A nanobody against glutamate 5-kinase from Bradyrhizobium: a residue-by-residue review

Target, glutamate 5-kinase (possibly one domain of it): MLAEDLQGDIAELLDDPDYGRKVVLRREVPGTYDETTGATAPATQLSNTTRGLLLGYRDSLVDGTLIKRGDRKCILRVKGMTMSPQETDLLDVFDKTGKVITDTYTVVSFKTGELGGVPYLYTLQVRK
Binder, the starting nanobody of 118 residues: QVQLVESGGGLVQPGGSLRLSCVASGFTPETLVANWFRQAPGKEREFVAGVIPIIDITYYADSVKGRFTVSRDDAKNTVYLQMNSLKPEDTGVYYCKRTFRGTRITLWGQGTQVTVSS

This is the structural model for those sequences.
Amino acid sequence: MLAEDLQGDIAELLDDPDYGRKVVLRREVPGTYDETTGATAPATQLSNTTRGLLLGYRDSLVDGTLIKRGDRKCILRVKGMTMSPQETDLLDVFDKTGKVITDTYTVVSFKTGELGGVPYLYTLQVRK
Amino acid sequence: QVQLVESGGGLVQPGGSLRLSCVASGFTPETLVANWFRQAPGKEREFVAGVIPIIDITYYADSVKGRFTVSRDDAKNTVYLQMNSLKPEDTGVYYCKRTFRGTRITLWGQGTQVTVSS
Repeated sequence: MLAEDLQGDIAELLDDPDYGRKVVLRREVPGTYDETTGATAPATQLSNTTRGLLLGYRDSLVDGTLIKRGDRKCILRVKGMTMSPQETDLLDVFDKTGKVITDTYTVVSFKTGELGGVPYLYTLQVRK
Repeated sequence: QVQLVESGGGLVQPGGSLRLSCVASGFTPETLVANWFRQAPGKEREFVAGVIPIIDITYYADSVKGRFTVSRDDAKNTVYLQMNSLKPEDTGVYYCKRTFRGTRITLWGQGTQVTVSS
């Protein structure tokens, strides 16, 4: 089993609109200070568009510290991504048309599924 | 030819329990995803619960969380739905939908009736 095979299986699942939604993972990157000019460059934004499936946590896992009421689990399609998730990244979730953002979440934590150091799955804990 | 057969439905009182089974007949590849749906008379079919075996994740509609549990027995090629604390609003025909890995074939069962009434 190669990581690319698992990436393909997850992509097949999440590309189906019955399961997946368009999502954008994004992060603001602060501009760097230039000592020569005394100026700081404008901030830029790193982003990836992919597909995601949002799931609820089981009530038995909700403890008010690590997992709070309203937290969601989001499984991401890794195939085609150039960005790895980080805490405090933003996740925009779109409607079925892929044109309207219905929710924006903050990434609280994440797990990476890997084979041979190659990611095939990101699982995010996200919070409004 | 592969078919999905649901069983385990029936008449039960509120607060009771039922376990539904979804057996795949014939040769099938591994299951990529399996879902349970239900449809009450006069209503649209709605998602109930699902499992994605390759990443070992189960997920549930809000209306059934804490009461229903999805499980599987791969040796028997069977997916289960354990339904506890049943309510009259759980009444309907329950359908199994399975997508099989590698072939990307998706199948629906014929359904099994669940009736919850006093």

Glutamate 5-kinase catalyzes the first step of proline synthesis from glutamate. Binder residues are numbered sequentially along the chain shown, not by an antibody scheme.

The starting nanobody meets a site with two characters. One part is acidic: binder K97 pairs with target D18, R101 pairs with D9, and R104 lies against E12. The other is greasy: binder I52 and V33 reach target L13, I55 and I57 cover I75, and Y59 sits on L55. Binder L32 lies between D9 and E12, while N35 hydrogen-bonds to target Y19.

Everything here, structures and outcomes alike, is computed by a prediction model; no assay has tested any of it. Each design is compared with the template, meaning the best design so far.

1. The first change is K97->W, in CDR3. In the template, K97 forms a salt bridge with target D18. For the binder in complex with the target, this is predicted to be an affinity-reducing change, so the template stays. The model gives no dependable placement for W97. Tryptophan is large but uncharged, so the likely loss is the ion pair with D18.

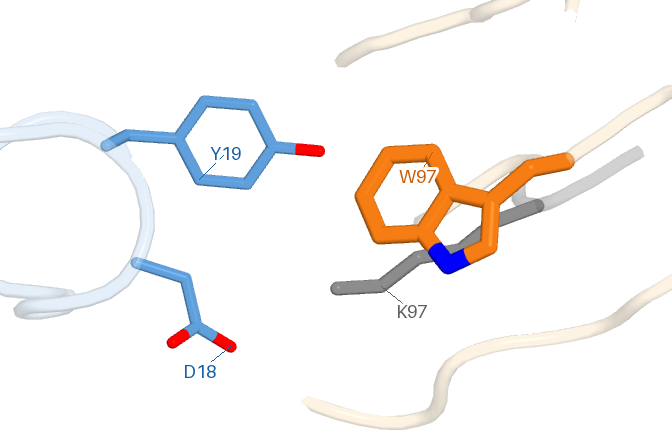
K97->W beside target residues D18 and Y19, with the old side chain gray, the new one orange and the target blue. In every panel, a dashed line is a polar contact in that particular model; a bond that most other predictions lack is treated as absent in the text.

2. L32->E changes a CDR1 leucine that rests against target D9 and E12. Predicted affinity for the target worsens, and the template is kept. E32 has no reliable pose. The probable reason is charge: a glutamate here brings a negative group toward two acidic residues.

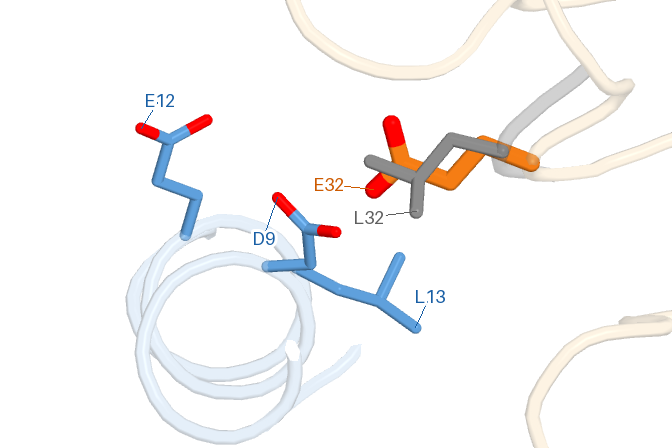
L32->E in CDR1, with target residues D9, E12 and L13.

3. R101->Y replaces a CDR3 arginine that both touches target D9 and forms a salt bridge with it. Relative to the template, the change is expected to make a poorer binder, and it is not carried forward. Y101 cannot be placed with confidence. Tyrosine has size and some polarity but no positive charge to offer D9, which probably matters most.

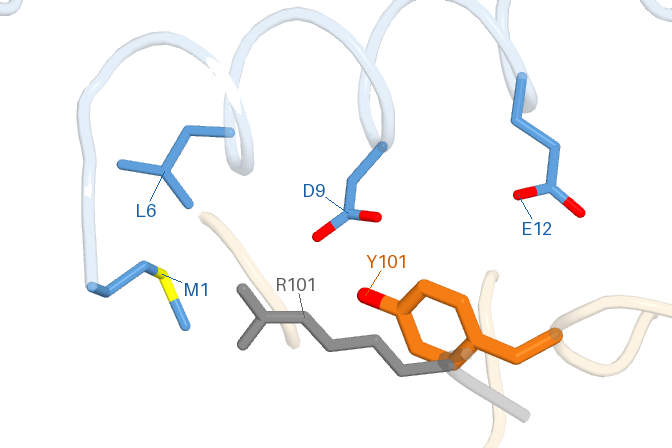
R101->Y in CDR3, with target residues M1, L6, D9 and E12.

4. Y59->L is in CDR2, where the tyrosine lies on target L55. The model estimates that this change diminishes binding, so Y59 remains. The position of L59 is uncertain. Leucine is still greasy, which suggests that the aromatic ring, and not hydrophobicity alone, is useful beside L55.

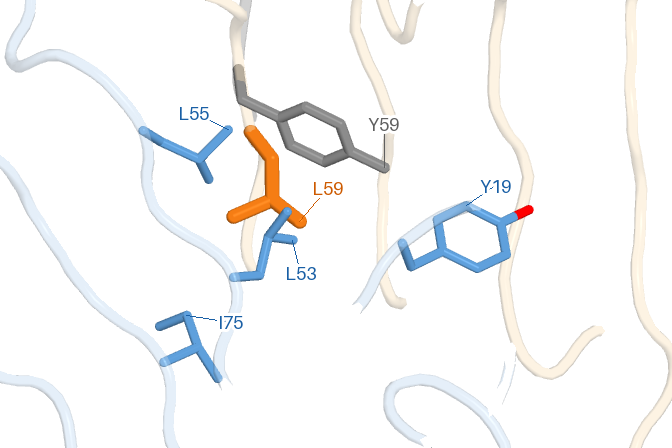
Y59->L in CDR2, with target residues Y19, L53, L55 and I75.

5. R101->G returns to the arginine that pairs with target D9, this time removing the side chain altogether. The computed result is again an affinity-reducing change, and the template stands. No trustworthy pose is available for G101. Glycine can supply neither the charge nor the reach of arginine, so the loss of the D9 contact is the likely cause.

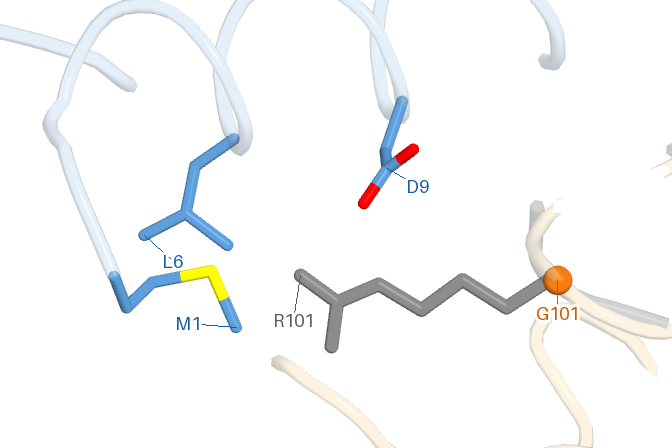
R101->G laid onto the earlier design's pose, with target residues M1, L6 and D9.

6. R104->E reverses the charge of a CDR3 residue that lies against target E12. Affinity is predicted to worsen, and R104 is retained. E104 is not confidently placed. Putting one glutamate near another invites repulsion, a plausible explanation here.

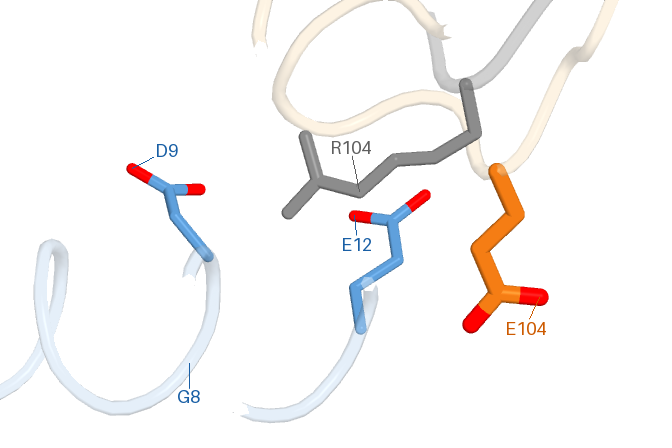
R104->E in CDR3, with target residues G8, D9 and E12.

7. Y59->W goes back to the CDR2 tyrosine on target L55 and exchanges one aromatic side chain for a larger one. Relative to the template, this is predicted to make a far better binder, and W59 enters the new template. W59 still covers L55, although binder I57 loses its contact with target I75. The broader aromatic surface probably suits this greasy patch, but the contact list alone does not account for so large a gain.

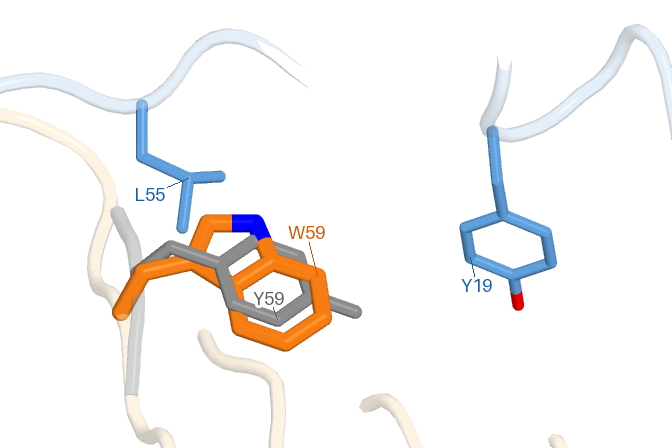
Y59->W in CDR2, with target residues Y19 and L55.

8. T99->K is made in CDR3, where the threonine has no steady contact with the target. The model estimates that this change boosts binding by a large margin, and K99 joins W59 in the template. The lysine now touches target D16 and forms a salt bridge with it. A positive charge meeting an unpaired acid is the likely reason.

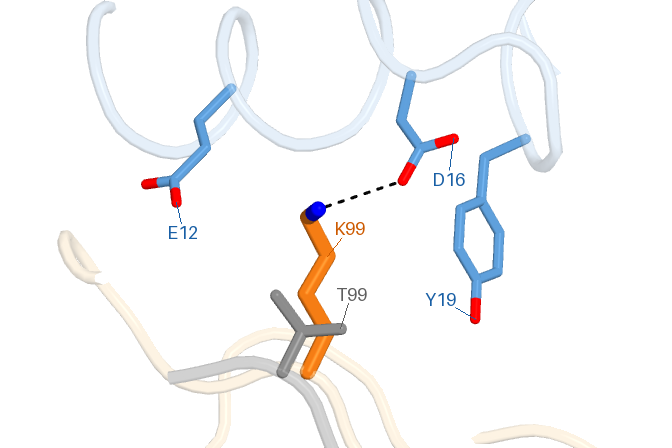
T99->K in CDR3, with target residues E12, D16 and Y19.

9. G102->R adds a long, charged side chain to a CDR3 glycine whose backbone hydrogen-bonds to target E12. This is predicted to be a roughly affinity-neutral change, and the template keeps G102. R102 gains a salt bridge with target D9 while its backbone still bonds to E12. Since R101 already serves D9, a second positive charge there may add little.

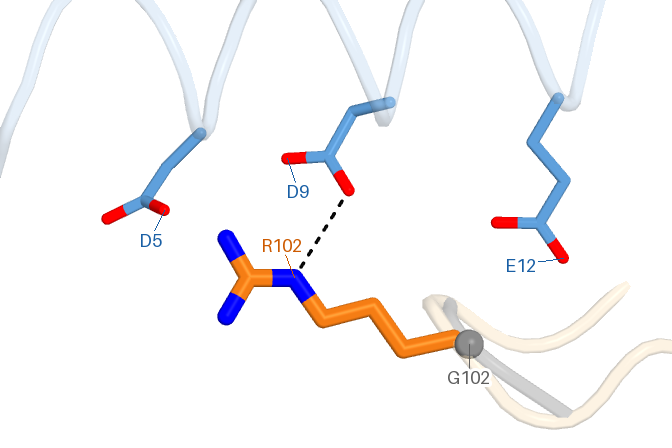
G102->R in CDR3, with target residues D5, D9 and E12.

10. F100->L trims a CDR3 phenylalanine that makes only marginal contact with target E12. Predicted affinity is about maintained, so the template is unchanged. L100 is just as peripheral, and the backbone hydrogen bond from binder R104 to E12 disappears. A side chain with so little contact probably has little influence.

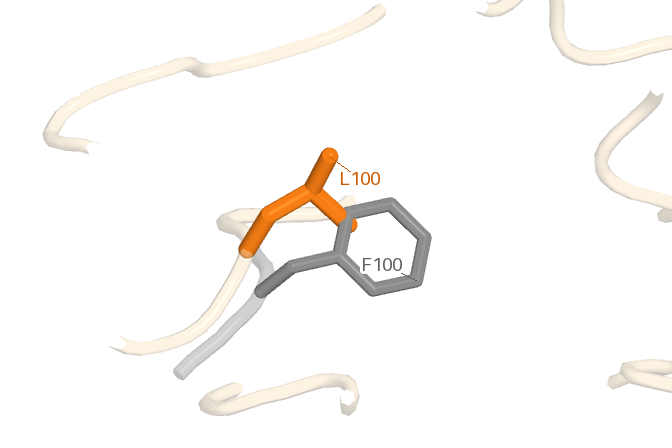
F100->L in CDR3, where no target residue is close enough to be drawn.

11. K97->F revisits the lysine paired with target D18, now with a smaller aromatic than tryptophan. Relative to the template, the change is predicted to give a poorer binder, and K97 stays. F97 only grazes target Y19. Binder I54 gains contact with target L6, while R104 loses its backbone bond to E12. As with tryptophan, the missing positive charge is the likeliest problem.

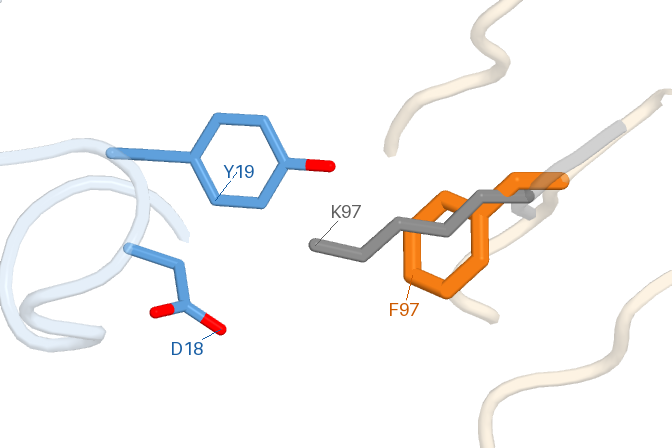
K97->F in CDR3, with target residues D18 and Y19.

12. L32->F enlarges the CDR1 leucine, which in this template touches target D9, E12 and L13. The model estimates that the change strongly diminishes binding, and L32 is kept. F32 keeps D9 and L13 but trades E12 for I10. Around it, V33 leaves target Y19, and I54 and R101 lose packing against D9, despite new contacts from I57, W59 and R101 elsewhere. The bulkier ring may disturb its neighbors.

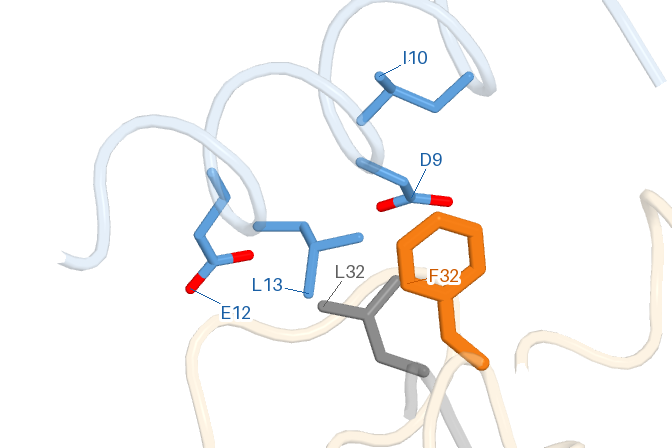
L32->F in CDR1, with target residues D9, I10, E12 and L13.

13. K99->Y removes the lysine that forms a salt bridge with target D16. This is predicted to be a severely affinity-reducing change, and K99 remains. Y99 turns to target E12, touching it and hydrogen-bonding to it, while L32 loses L13 and R104 loses its backbone bond to E12. The new polar contact apparently does not replace the ion pair with D16.

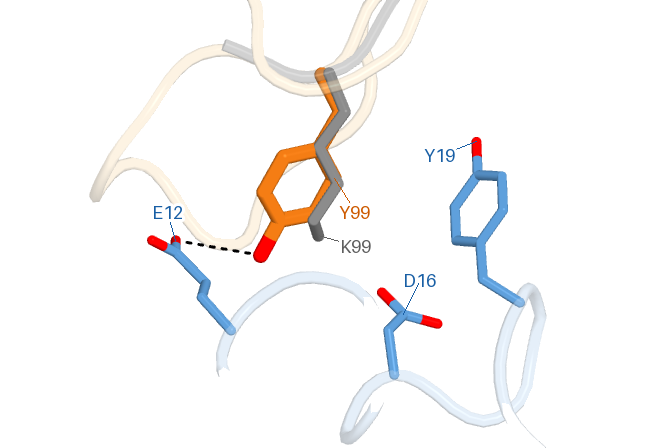
K99->Y in CDR3, with target residues E12, D16 and Y19.

14. N35->S shortens a CDR1 side chain that touches and hydrogen-bonds to target Y19. Affinity is predicted to improve, and S35 enters the template alongside W59 and K99. S35 keeps both contacts with Y19. Binder F37 now reaches target D18, and I57 reaches L55 and I75, but L32 loses L13 and the backbone bonds of G102 and R104 to E12 are gone. A smaller polar residue may fit better, though these mixed shifts do not settle the matter.

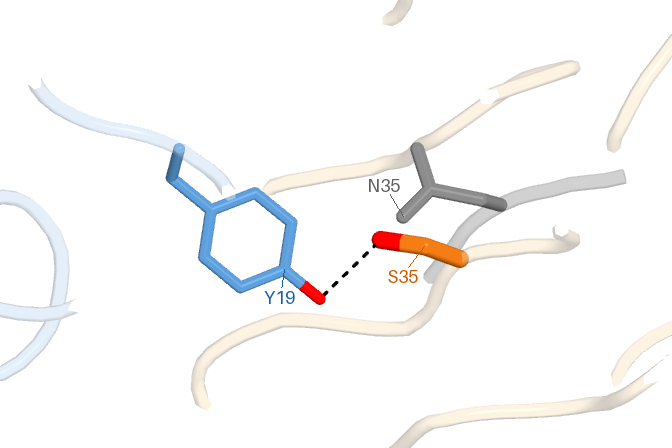
N35->S in CDR1, with target residue Y19.

15. S35->F puts a large, nonpolar ring where the serine touches and hydrogen-bonds to target Y19. Relative to the template, the expected result is a poorer binder, and S35 stays. F35 still touches Y19 but no longer hydrogen-bonds to it, and the whole pose shifts. F37 and I57 lose the contacts just described, while K99, G102 and T106 gain others. Excess bulk and lost polarity are both plausible causes.

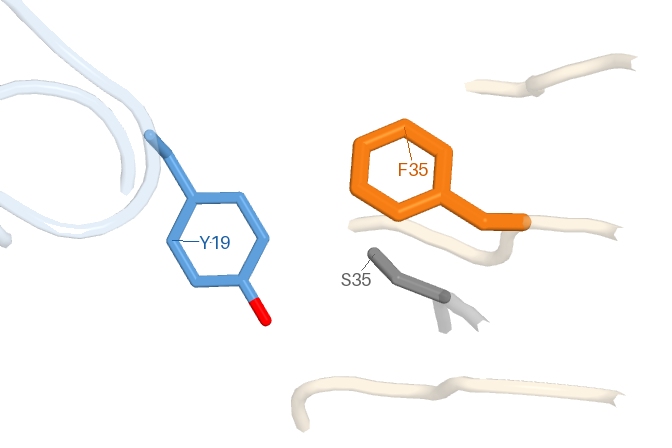
S35->F in CDR1, with target residue Y19.

The best design overall carries Y59->W, T99->K and N35->S, and is predicted to bind far better than the starting nanobody: QVQLVESGGGLVQPGGSLRLSCVASGFTPETLVASWFRQAPGKEREFVAGVIPIIDITWYADSVKGRFTVSRDDAKNTVYLQMNSLKPEDTGVYYCKRKFRGTRITLWGQGTQVTVSS

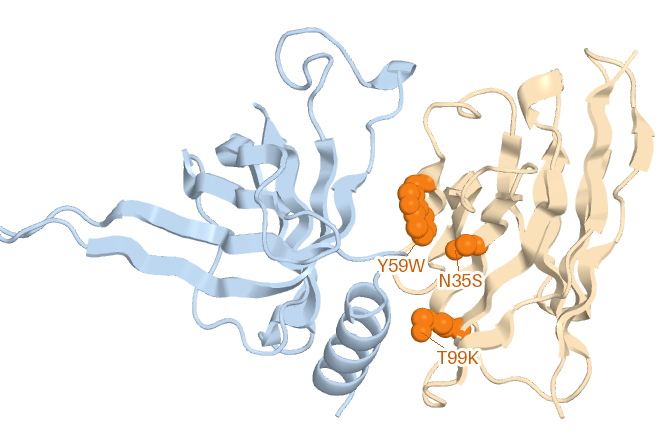
The whole final complex, with the target pale blue, the binder pale orange and the changed side chains as orange spheres.

What this target wants, as far as the predictions show, is positive charge over its acidic patch and well-fitted greasy surface beside it. Lysine is favored at 97, where it reaches target D16 and D18, and at 99, where it pairs with D16; aromatics do worse at both. Arginine is favored at 101 for D9, and glutamate is disfavored at 104 near E12. Position 59 prefers tryptophan to tyrosine and tyrosine to leucine, against L53, L55 and Y19. Position 32 favors leucine over either a negative charge or a larger ring. Position 35 favors a small polar residue that hydrogen-bonds to Y19, with serine ahead of asparagine and phenylalanine disfavored. Positions 100 and 102 look tolerant, though each rests on a single change. The predictions therefore favor pairing each exposed acid once, and avoiding added negative charge or bulk in the snug CDR1 positions.